Target, the DNA translocase FtsK from Acinetobacter (possibly a single domain): MDILEEDYQKAVAVVRKCLSGSVSNLQRKLYWGYGRAASAIDRMQDEFIVSPMAASGRRDVYPEETHELWKKLQAAKAQAVPEGFVLIKDDTKTVVAIERMVEQQVEASGMDSRRLERLDGWKIIEAAVKAQEPAND

Starting binder, a nanobody numbered sequentially along its chain: QVQLQESGGGLVQAGGSLRLSCAASGTSISEYTPGWYRQAPGKEREFVATITRRGRTFYADSVKGRFTISRDNAKNTVYLQMNSLKPEDTAVYYCAVADYRNFDKLYWGQGTQVTVSS

Modelled complex:
């Protein structure tokens, strides 16, 4: 489903050379089917190479400096987590994994609901981190 | 042929909220990049928001932080949640999708009127 990186770079080169974010232009220049060309343009919008489509149907092609700044920002975000910390996504999969680990610890302890013991926070963090790993499909 | 029908417009006081819906038929919106546009009286139609096939959202500067685009592929519907509405948001709001056989053109819905009173 994702566009191959080699194909994507070919599409970026065409967009830069022609200064055109047009899907039909990519199809003509690269002899591509619609789906591949559209996927390349969608990714370029995500990466600040082309603008969203205006009401006219046109897209602007951003200067290369705009995309380079975006890449630097992504790299800086990836390095923003201090040593000794982990980044936990705020999504349903991660929340469910945390809830399940907490439930397991309560059940294993035999806790009375009125008596709270310290939870094993490292196992909760581990469950959240594991829930964020990509599926093996 | 793709058909788009907007709903949820109306009259609302400044500071209020509305949720617009755009029901698609004749095609699946999961295959397209839908968007919202608006046209105020005497002005050109302008971009408001879009959500890509990968789920990334983009907004015009004038609506960032106040409007949220989302979609429900199972219902073949796109939404625009509009909060903290201002009189300058008064416009006809249009749902649109790109014609993938002619990506340089948009297919438009009929529009829904949003009027924000001061």
């Amino acid at each position: 489903m994702d566009i191959l990186e080699e194909d994507y770079q070919k599409a970026v080169a065409v967009v830069r050379k022609c200064l055109s974010g047009s899907v039909s232009n990519l199809q003509r220049k690269l002899y591509w089917g619609y789906g591949r060309a559209a996927s390349a343009i969608d990714r370029m919008q995500d990466e600040f190479i082309v603008s969203p489509m205006a009401a006219s149907g046109r897209r602007d092609v951003y200067p290369e400096e705009t995309h380079e700044l975006w890449k630097k920002l992504q790299a800086a975000k990836a390095q923003a987590v201090p040593e000794g910390f982990v980044l936990i996504k705020d999504d349903t999969k991660t929340v469910v994994a945390i809830e399940r680990m907490v439930e397991q610890q309560v059940e294993a302890s035999g806790m009375d609901s009125r008596r709270l013991e310290r939870l094993d926070g490292w196992k909760i963090i581990e469950a959240a981190v594991k829930a964020q790993e990509p599926a093996n499909d | 042929q793709v058909q788009l029908q907007e709903s949820g417009g109306g009259l609302v006081q400044a500071g209020g909220s509305l949720r617009l819906s755009c029901a698609a038929s004749g095609t699946s919106i999961s295959e397209y990049t839908p968007g919202w546009y608006r046209q105020a009286p005497g002005k050109e139609r302008e971009f408001v928001a879009t959500i890509t096939r990968r789920g990334r959202t983009f907004y015009a500067d004038s609506v960032k932080g106040r409007f949220t685009i989302s979609r429900d592929n199972a219902k073949n519907t796109v939404y625009l949640q509009m909060n903290s509405l201002k009189p300058e948001d008064t416009a006809v709001y249009y749902c649109a999708v790109a014609d993938y056989r002619n990506f340089d053109k948009l297919y438009w819905g009929q529009g829904t009127q949003v009027t924000v009173s001061s």

The site comprises helical target residues (V23, S24, Y34, A38, S39, D42, R43, Q45, D46) and loop residues (M1, S22, F48, P52 to G57). Initially, the binder's CDR1 and CDR2 face the acidic D42 and D46, CDR3 reaches S22 to S24 and Y34, and framework residues meet P52 to A55. All structures and binding outcomes are computational estimates, with nothing measured. Each round modifies the parent, the best design so far.

## Round 1: D104→G

Carrying D104→G, the binder is predicted to attach far less firmly. In the parent, this CDR3 aspartate hydrogen-bonds to target S22 and S24. Glycine has no side chain to do so, and the variant cannot be placed reliably.

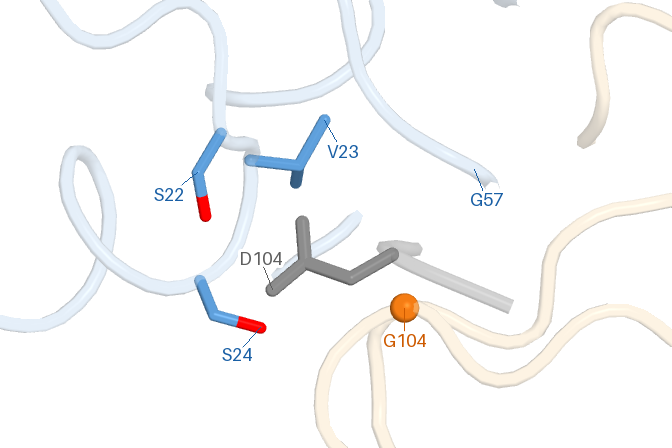
D104→G near target S22, V23, S24 and G57, with the old side chain gray, the new orange and target residues blue. Here and below, any dashes link polar atoms that lie close in one sampled model; some don't hold up in repeat predictions, and the text doesn't count them.

## Round 2: T52→S

T52→S in CDR2 appears favorable to predicted binding and is carried forward. Threonine grazes target Q45 and D46, while serine grazes D42 and D46. Binder D104 gains a hydrogen bond to the target's S24 backbone, so shedding a methyl group may let the nanobody settle better.

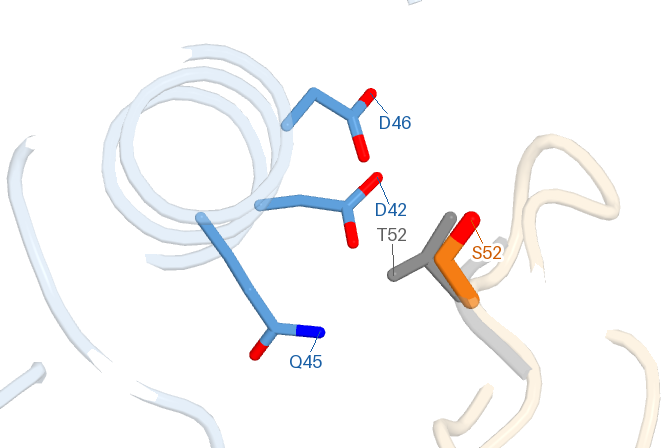
T52→S with target D42, Q45 and D46.

## Round 3: L106→M

With L106→M in place, the binder is predicted to underperform the parent greatly. This CDR3 residue keeps target M53 but trades A55 for G57, and binder D104 loses its hydrogen bonds to S24. The longer side chain may displace the loop.

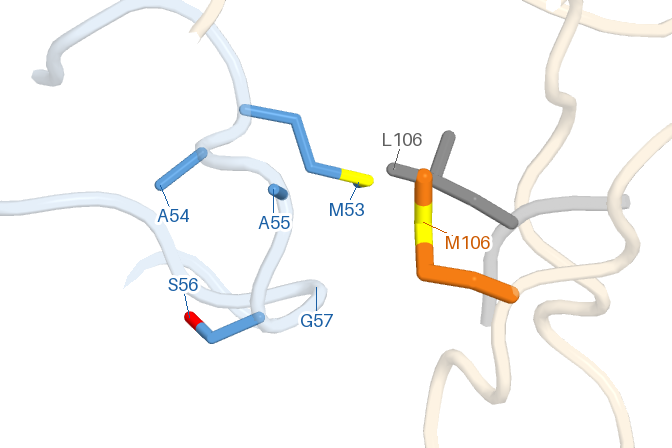
L106→M with target M53 to G57.

## Round 4: D104→E

D104→E is expected to loosen attachment sharply. Aspartate bonds to target S22, S24 and the backbone of V23 and S24, whereas glutamate only brushes G57. A hydrogen bond gained between binder T33 and target D42 does not compensate. The charge is unchanged, which suggests that length matters.

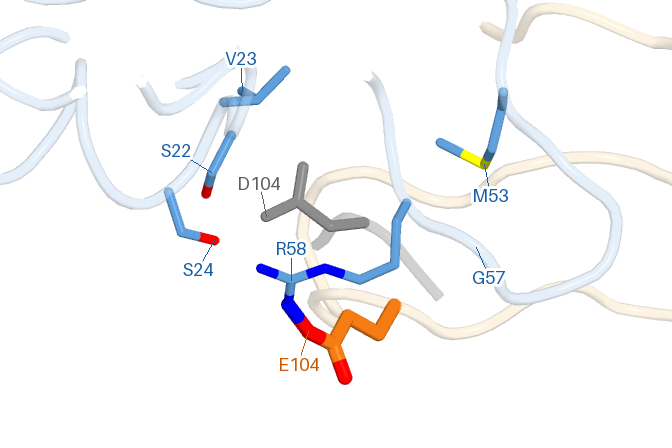
D104→E with target S22 to S24, M53, G57 and R58.

## Round 5: E31→T

E31→T seems largely inconsequential for predicted binding, and the parent stays. Previously unengaged, this CDR1 position now touches target Y34 and hydrogen-bonds to it through the backbone, and binder F103 meets V23. Losing D104's bond to the S24 backbone may offset these gains.

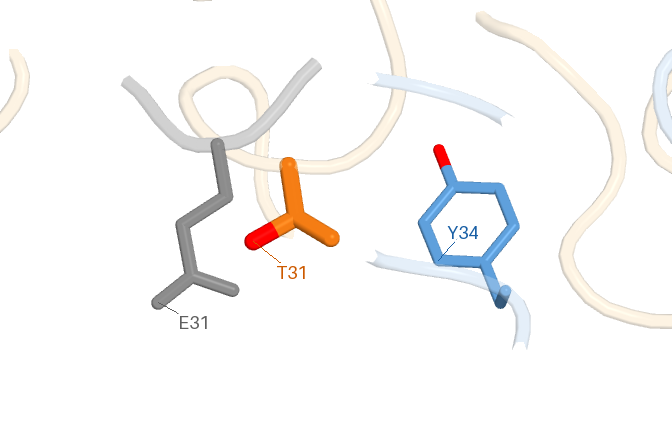
E31→T with target Y34.

## Round 6: S52→D/R56→Q/F58→N

With S52→D/R56→Q/F58→N, the modelled binder falls far below the parent and has no dependable placement. The substitutions put a carboxylate near target D42 and D46, remove a positive charge beside D46, and take away the ring lying against Q45, D46 and P52. Any of these could contribute.

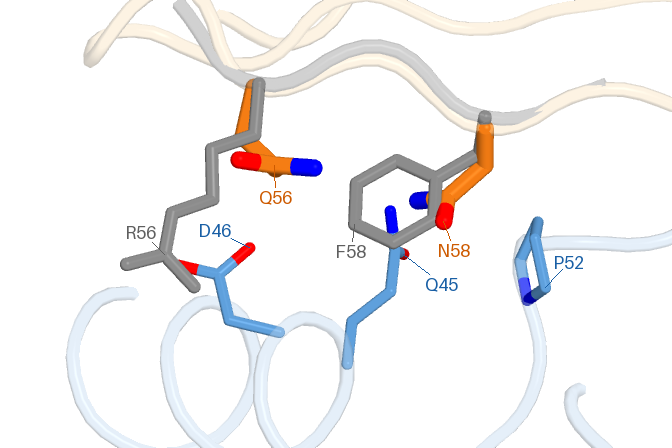
F58→N and R56→Q laid onto the parent's pose, with target Q45, D46 and P52.

## Round 7: R56→I/F103→Y/K105→E

Carrying R56→I/F103→Y/K105→E, the binder should attach more firmly according to the prediction, and becomes the parent. I56 retains arginine's contact with target D46. Y103 rests against V23 and Y34, where phenylalanine only skimmed S24, and position 105 remains unengaged.

Elsewhere, binder T33 and S52 gain hydrogen bonds to D42 and D46 respectively, T50 meets P52, and Y32 leaves Y34. No single substitution can be credited.

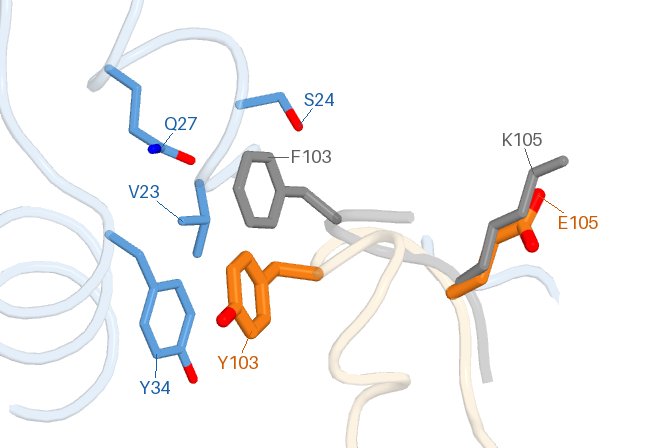
F103→Y and K105→E with target V23, S24, Q27 and Y34.

## Round 8: R54→V/L106→V

R54→V/L106→V appears strongly unfavorable to computed binding, leaving the pose uncertain. Valine cannot form R54's salt bridge with target D46, and it shortens the side chain covering M53 and A55. The two effects cannot be separated.

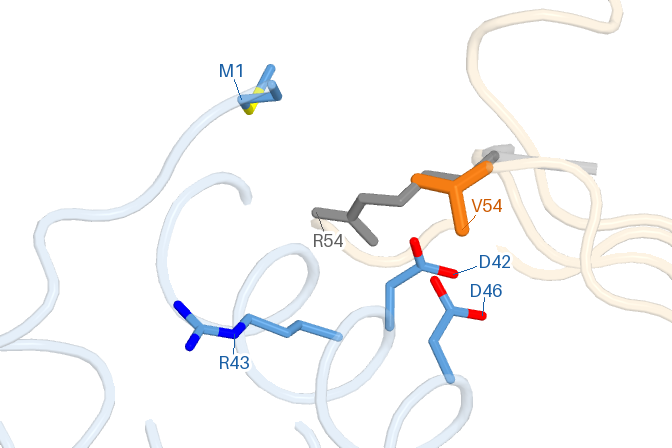
R54→V laid onto the parent's pose, with target M1, D42, R43 and D46.

## Round 9: S52→L

With S52→L, predicted binding trails the parent's badly, and no trustworthy complex emerges. Leucine removes the hydroxyl that bonds to target D46 and probably crowds this polar spot.

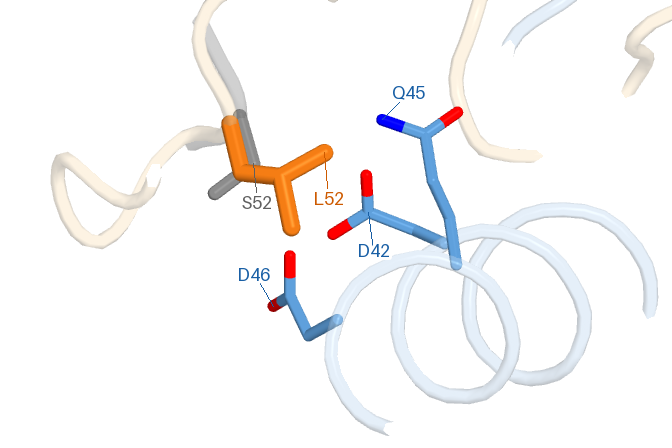
S52→L laid onto the parent's pose, with target D42, Q45 and D46.

## Round 10: R53→S/D104→H

R53→S/D104→H gives much weaker predicted attachment. The salt bridge from binder R53 to target D42 dwindles to a slight touch, H104 abandons S22 to S24, and Y103 leaves V23. New contacts from binder R54, A98 and Y100 to target R43, M53 and A38 suggest a shifted, poorer fit.

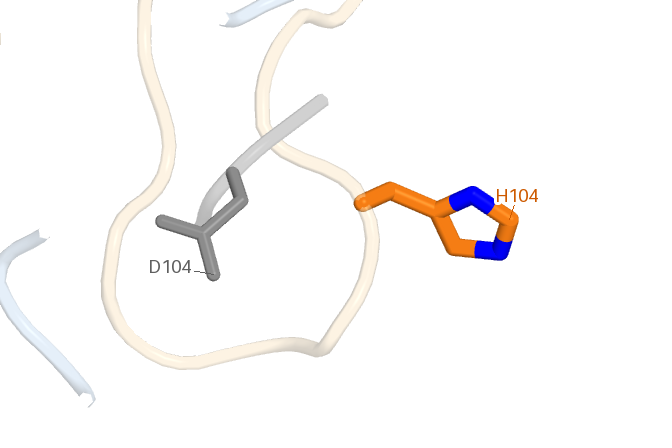
D104→H, with the parent laid onto the new pose and no target residue close enough to draw.

## Round 11: T33→S/G55→S

T33→S/G55→S seems to benefit predicted binding, and both are retained. Position 33 in CDR1 exchanges its hydrogen bond to target D42 for a marginal contact, position 55 in CDR2 stays unengaged, and binder R54 comes against target R43. These contacts do not readily explain the improvement.

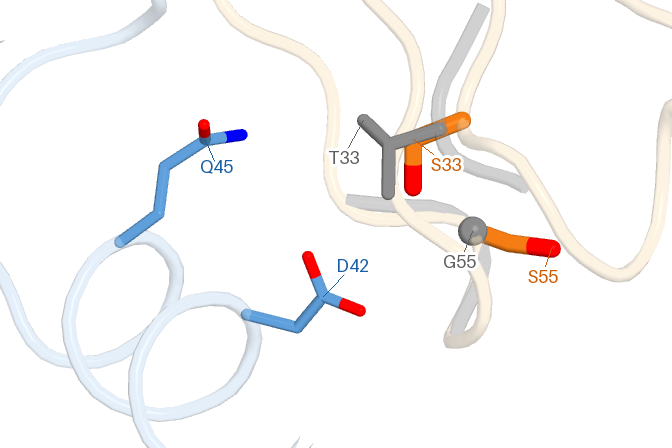
T33→S and G55→S with target D42 and Q45.

## Round 12: D104→L

With D104→L, the binder is computed to perform far worse than the parent. Leucine resembles aspartate in shape but cannot accept hydrogen bonds, and it disengages from target S22 to S24. Binder Y103 loses V23, and R54 approaches the like-charged R43, while A98 and Y100 find M53 and Y34.

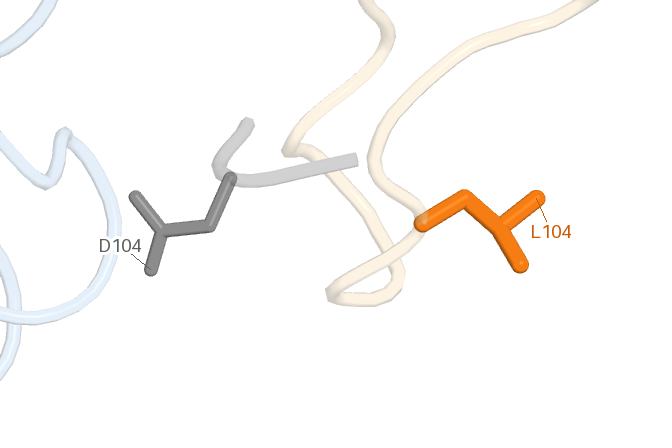
D104→L, with the parent laid onto the new pose and no target residue close enough to draw.

## Round 13: R53→S/F58→D/D104→R

Carrying R53→S/F58→D/D104→R, the binder is expected to hold far less firmly, and its position is unresolved. Gone are the arginine touching target M1 and D42, the ring covering Q45, F48 and P52, and the carboxylate at S22 to S24. Earlier rounds suggest the last loss alone could suffice.

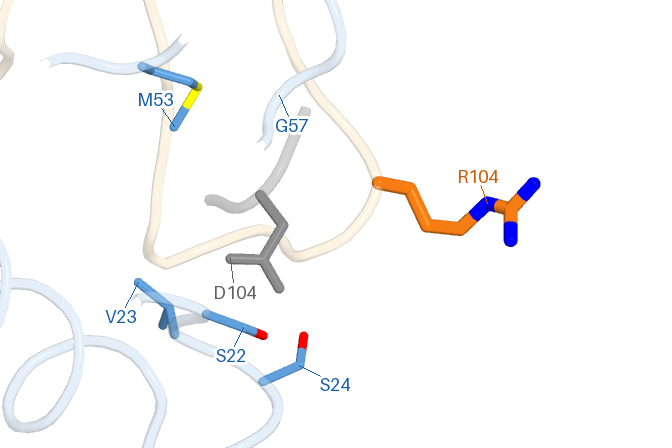
D104→R laid onto the parent's pose, with target S22 to S24, M53 and G57.

## Round 14: R53→K/S55→D/Y103→F

R53→K/S55→D/Y103→F appears roughly neutral for predicted binding and is not adopted. K53 gives up target M1 and D42, and position 55 still makes no lasting contact. F103 keeps V23 while exchanging A38 for Q27 and Y34. Neither R53's contacts nor Y103's hydroxyl looks essential, although opposing effects could cancel.

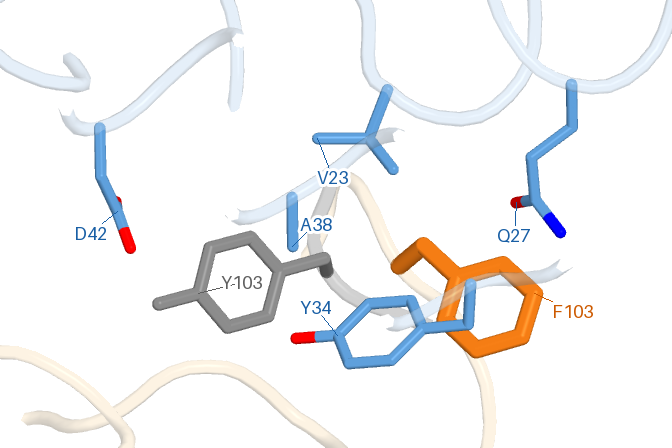
Y103→F with target V23, Q27, Y34, A38 and D42.

## Round 15: F58→E

With F58→E, the binder falls well short of the parent in the prediction. Glutamate still touches target F48 and P52 and hydrogen-bonds to Q45, but probably covers this largely nonpolar patch poorly. Binder Y37 also loses A54 and R54 nears the positive R43, though Y103 gains Q27.

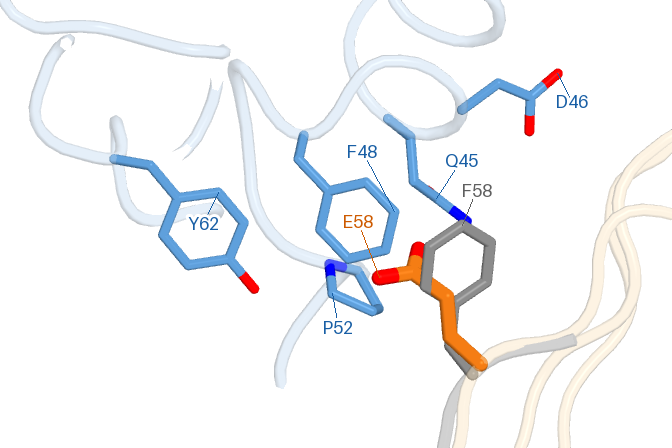
F58→E with target Q45, D46, F48, P52 and Y62.

## Round 16: S33→H/F58→N/D104→P

S33→H/F58→N/D104→P is predicted to weaken attachment greatly, with no credible pose. Histidine adds bulk near target D42, asparagine removes the ring from F48 and P52, and proline cannot reproduce the bonds to S22 to S24. Their individual shares are unknown.

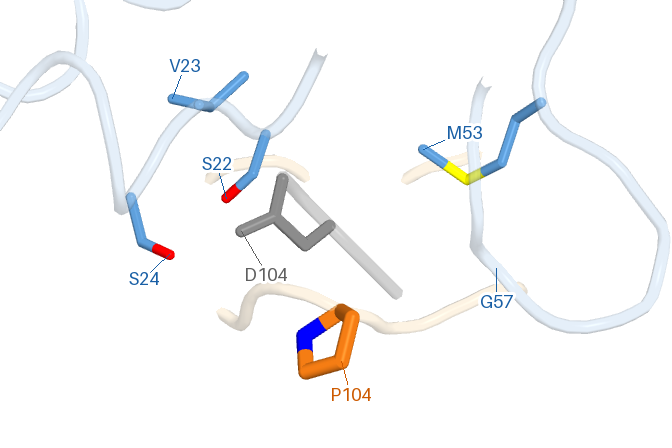
D104→P with target S22 to S24, M53 and G57.

## Round 17: S52→V

S52→V appears highly unfavorable to modelled binding, and the binder cannot be positioned with confidence. Serine's hydrogen bond to target D46 is impossible for valine. Because the similarly sized threonine was tolerated in the starting design, the missing hydroxyl probably matters beyond bulk alone.

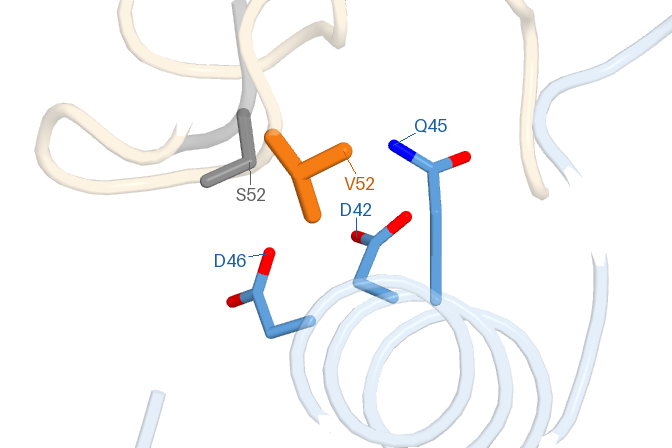
S52→V laid onto the parent's pose, with target D42, Q45 and D46.

## Final design and target preferences

The best design comes from round 11 and carries T33→S/T52→S/G55→S/R56→I/F103→Y/K105→E: QVQLQESGGGLVQAGGSLRLSCAASGTSISEYSPGWYRQAPGKEREFVATISRRSITFYADSVKGRFTISRDNAKNTVYLQMNSLKPEDTAVYYCAVADYRNYDELYWGQGTQVTVSS

Its predicted binding is far better than the starting design's, with moderate confidence in the interface.

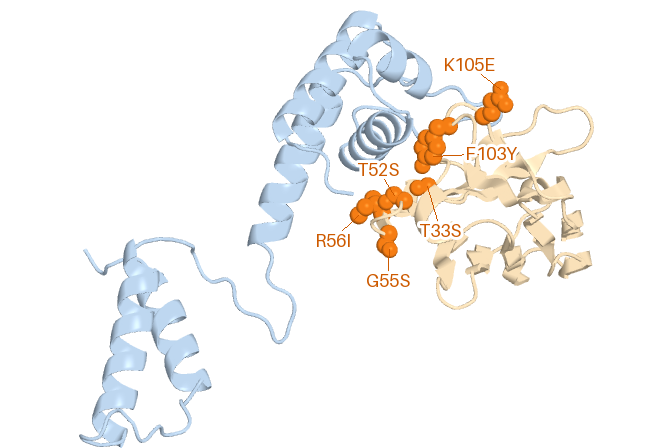
The whole final complex, with the target pale blue, the binder pale orange and side chains differing from the start as orange spheres.

The predictions favor aspartate at binder position 104, hydrogen-bonding to target S22 to S24, with glycine, glutamate and leucine each very costly. They favor a small hydroxyl at 52, best as serine facing D46, phenylalanine at 58 over F48 and P52, and leucine at 106 against M53 and A55. Either phenylalanine or tyrosine appears acceptable at 103, beside V23.

R54's salt bridge to D46 looks worth keeping, although it was never tested alone. Framework residues Y37, R45, F47 and W108, never varied, support the target's P52 to A55 loop. Positions 31, 55 and 56 seem more permissive. The predictions argue against nonpolar side chains at 52, an acid at 58, methionine at 106, and any change that pulls D104 away from the target's serines.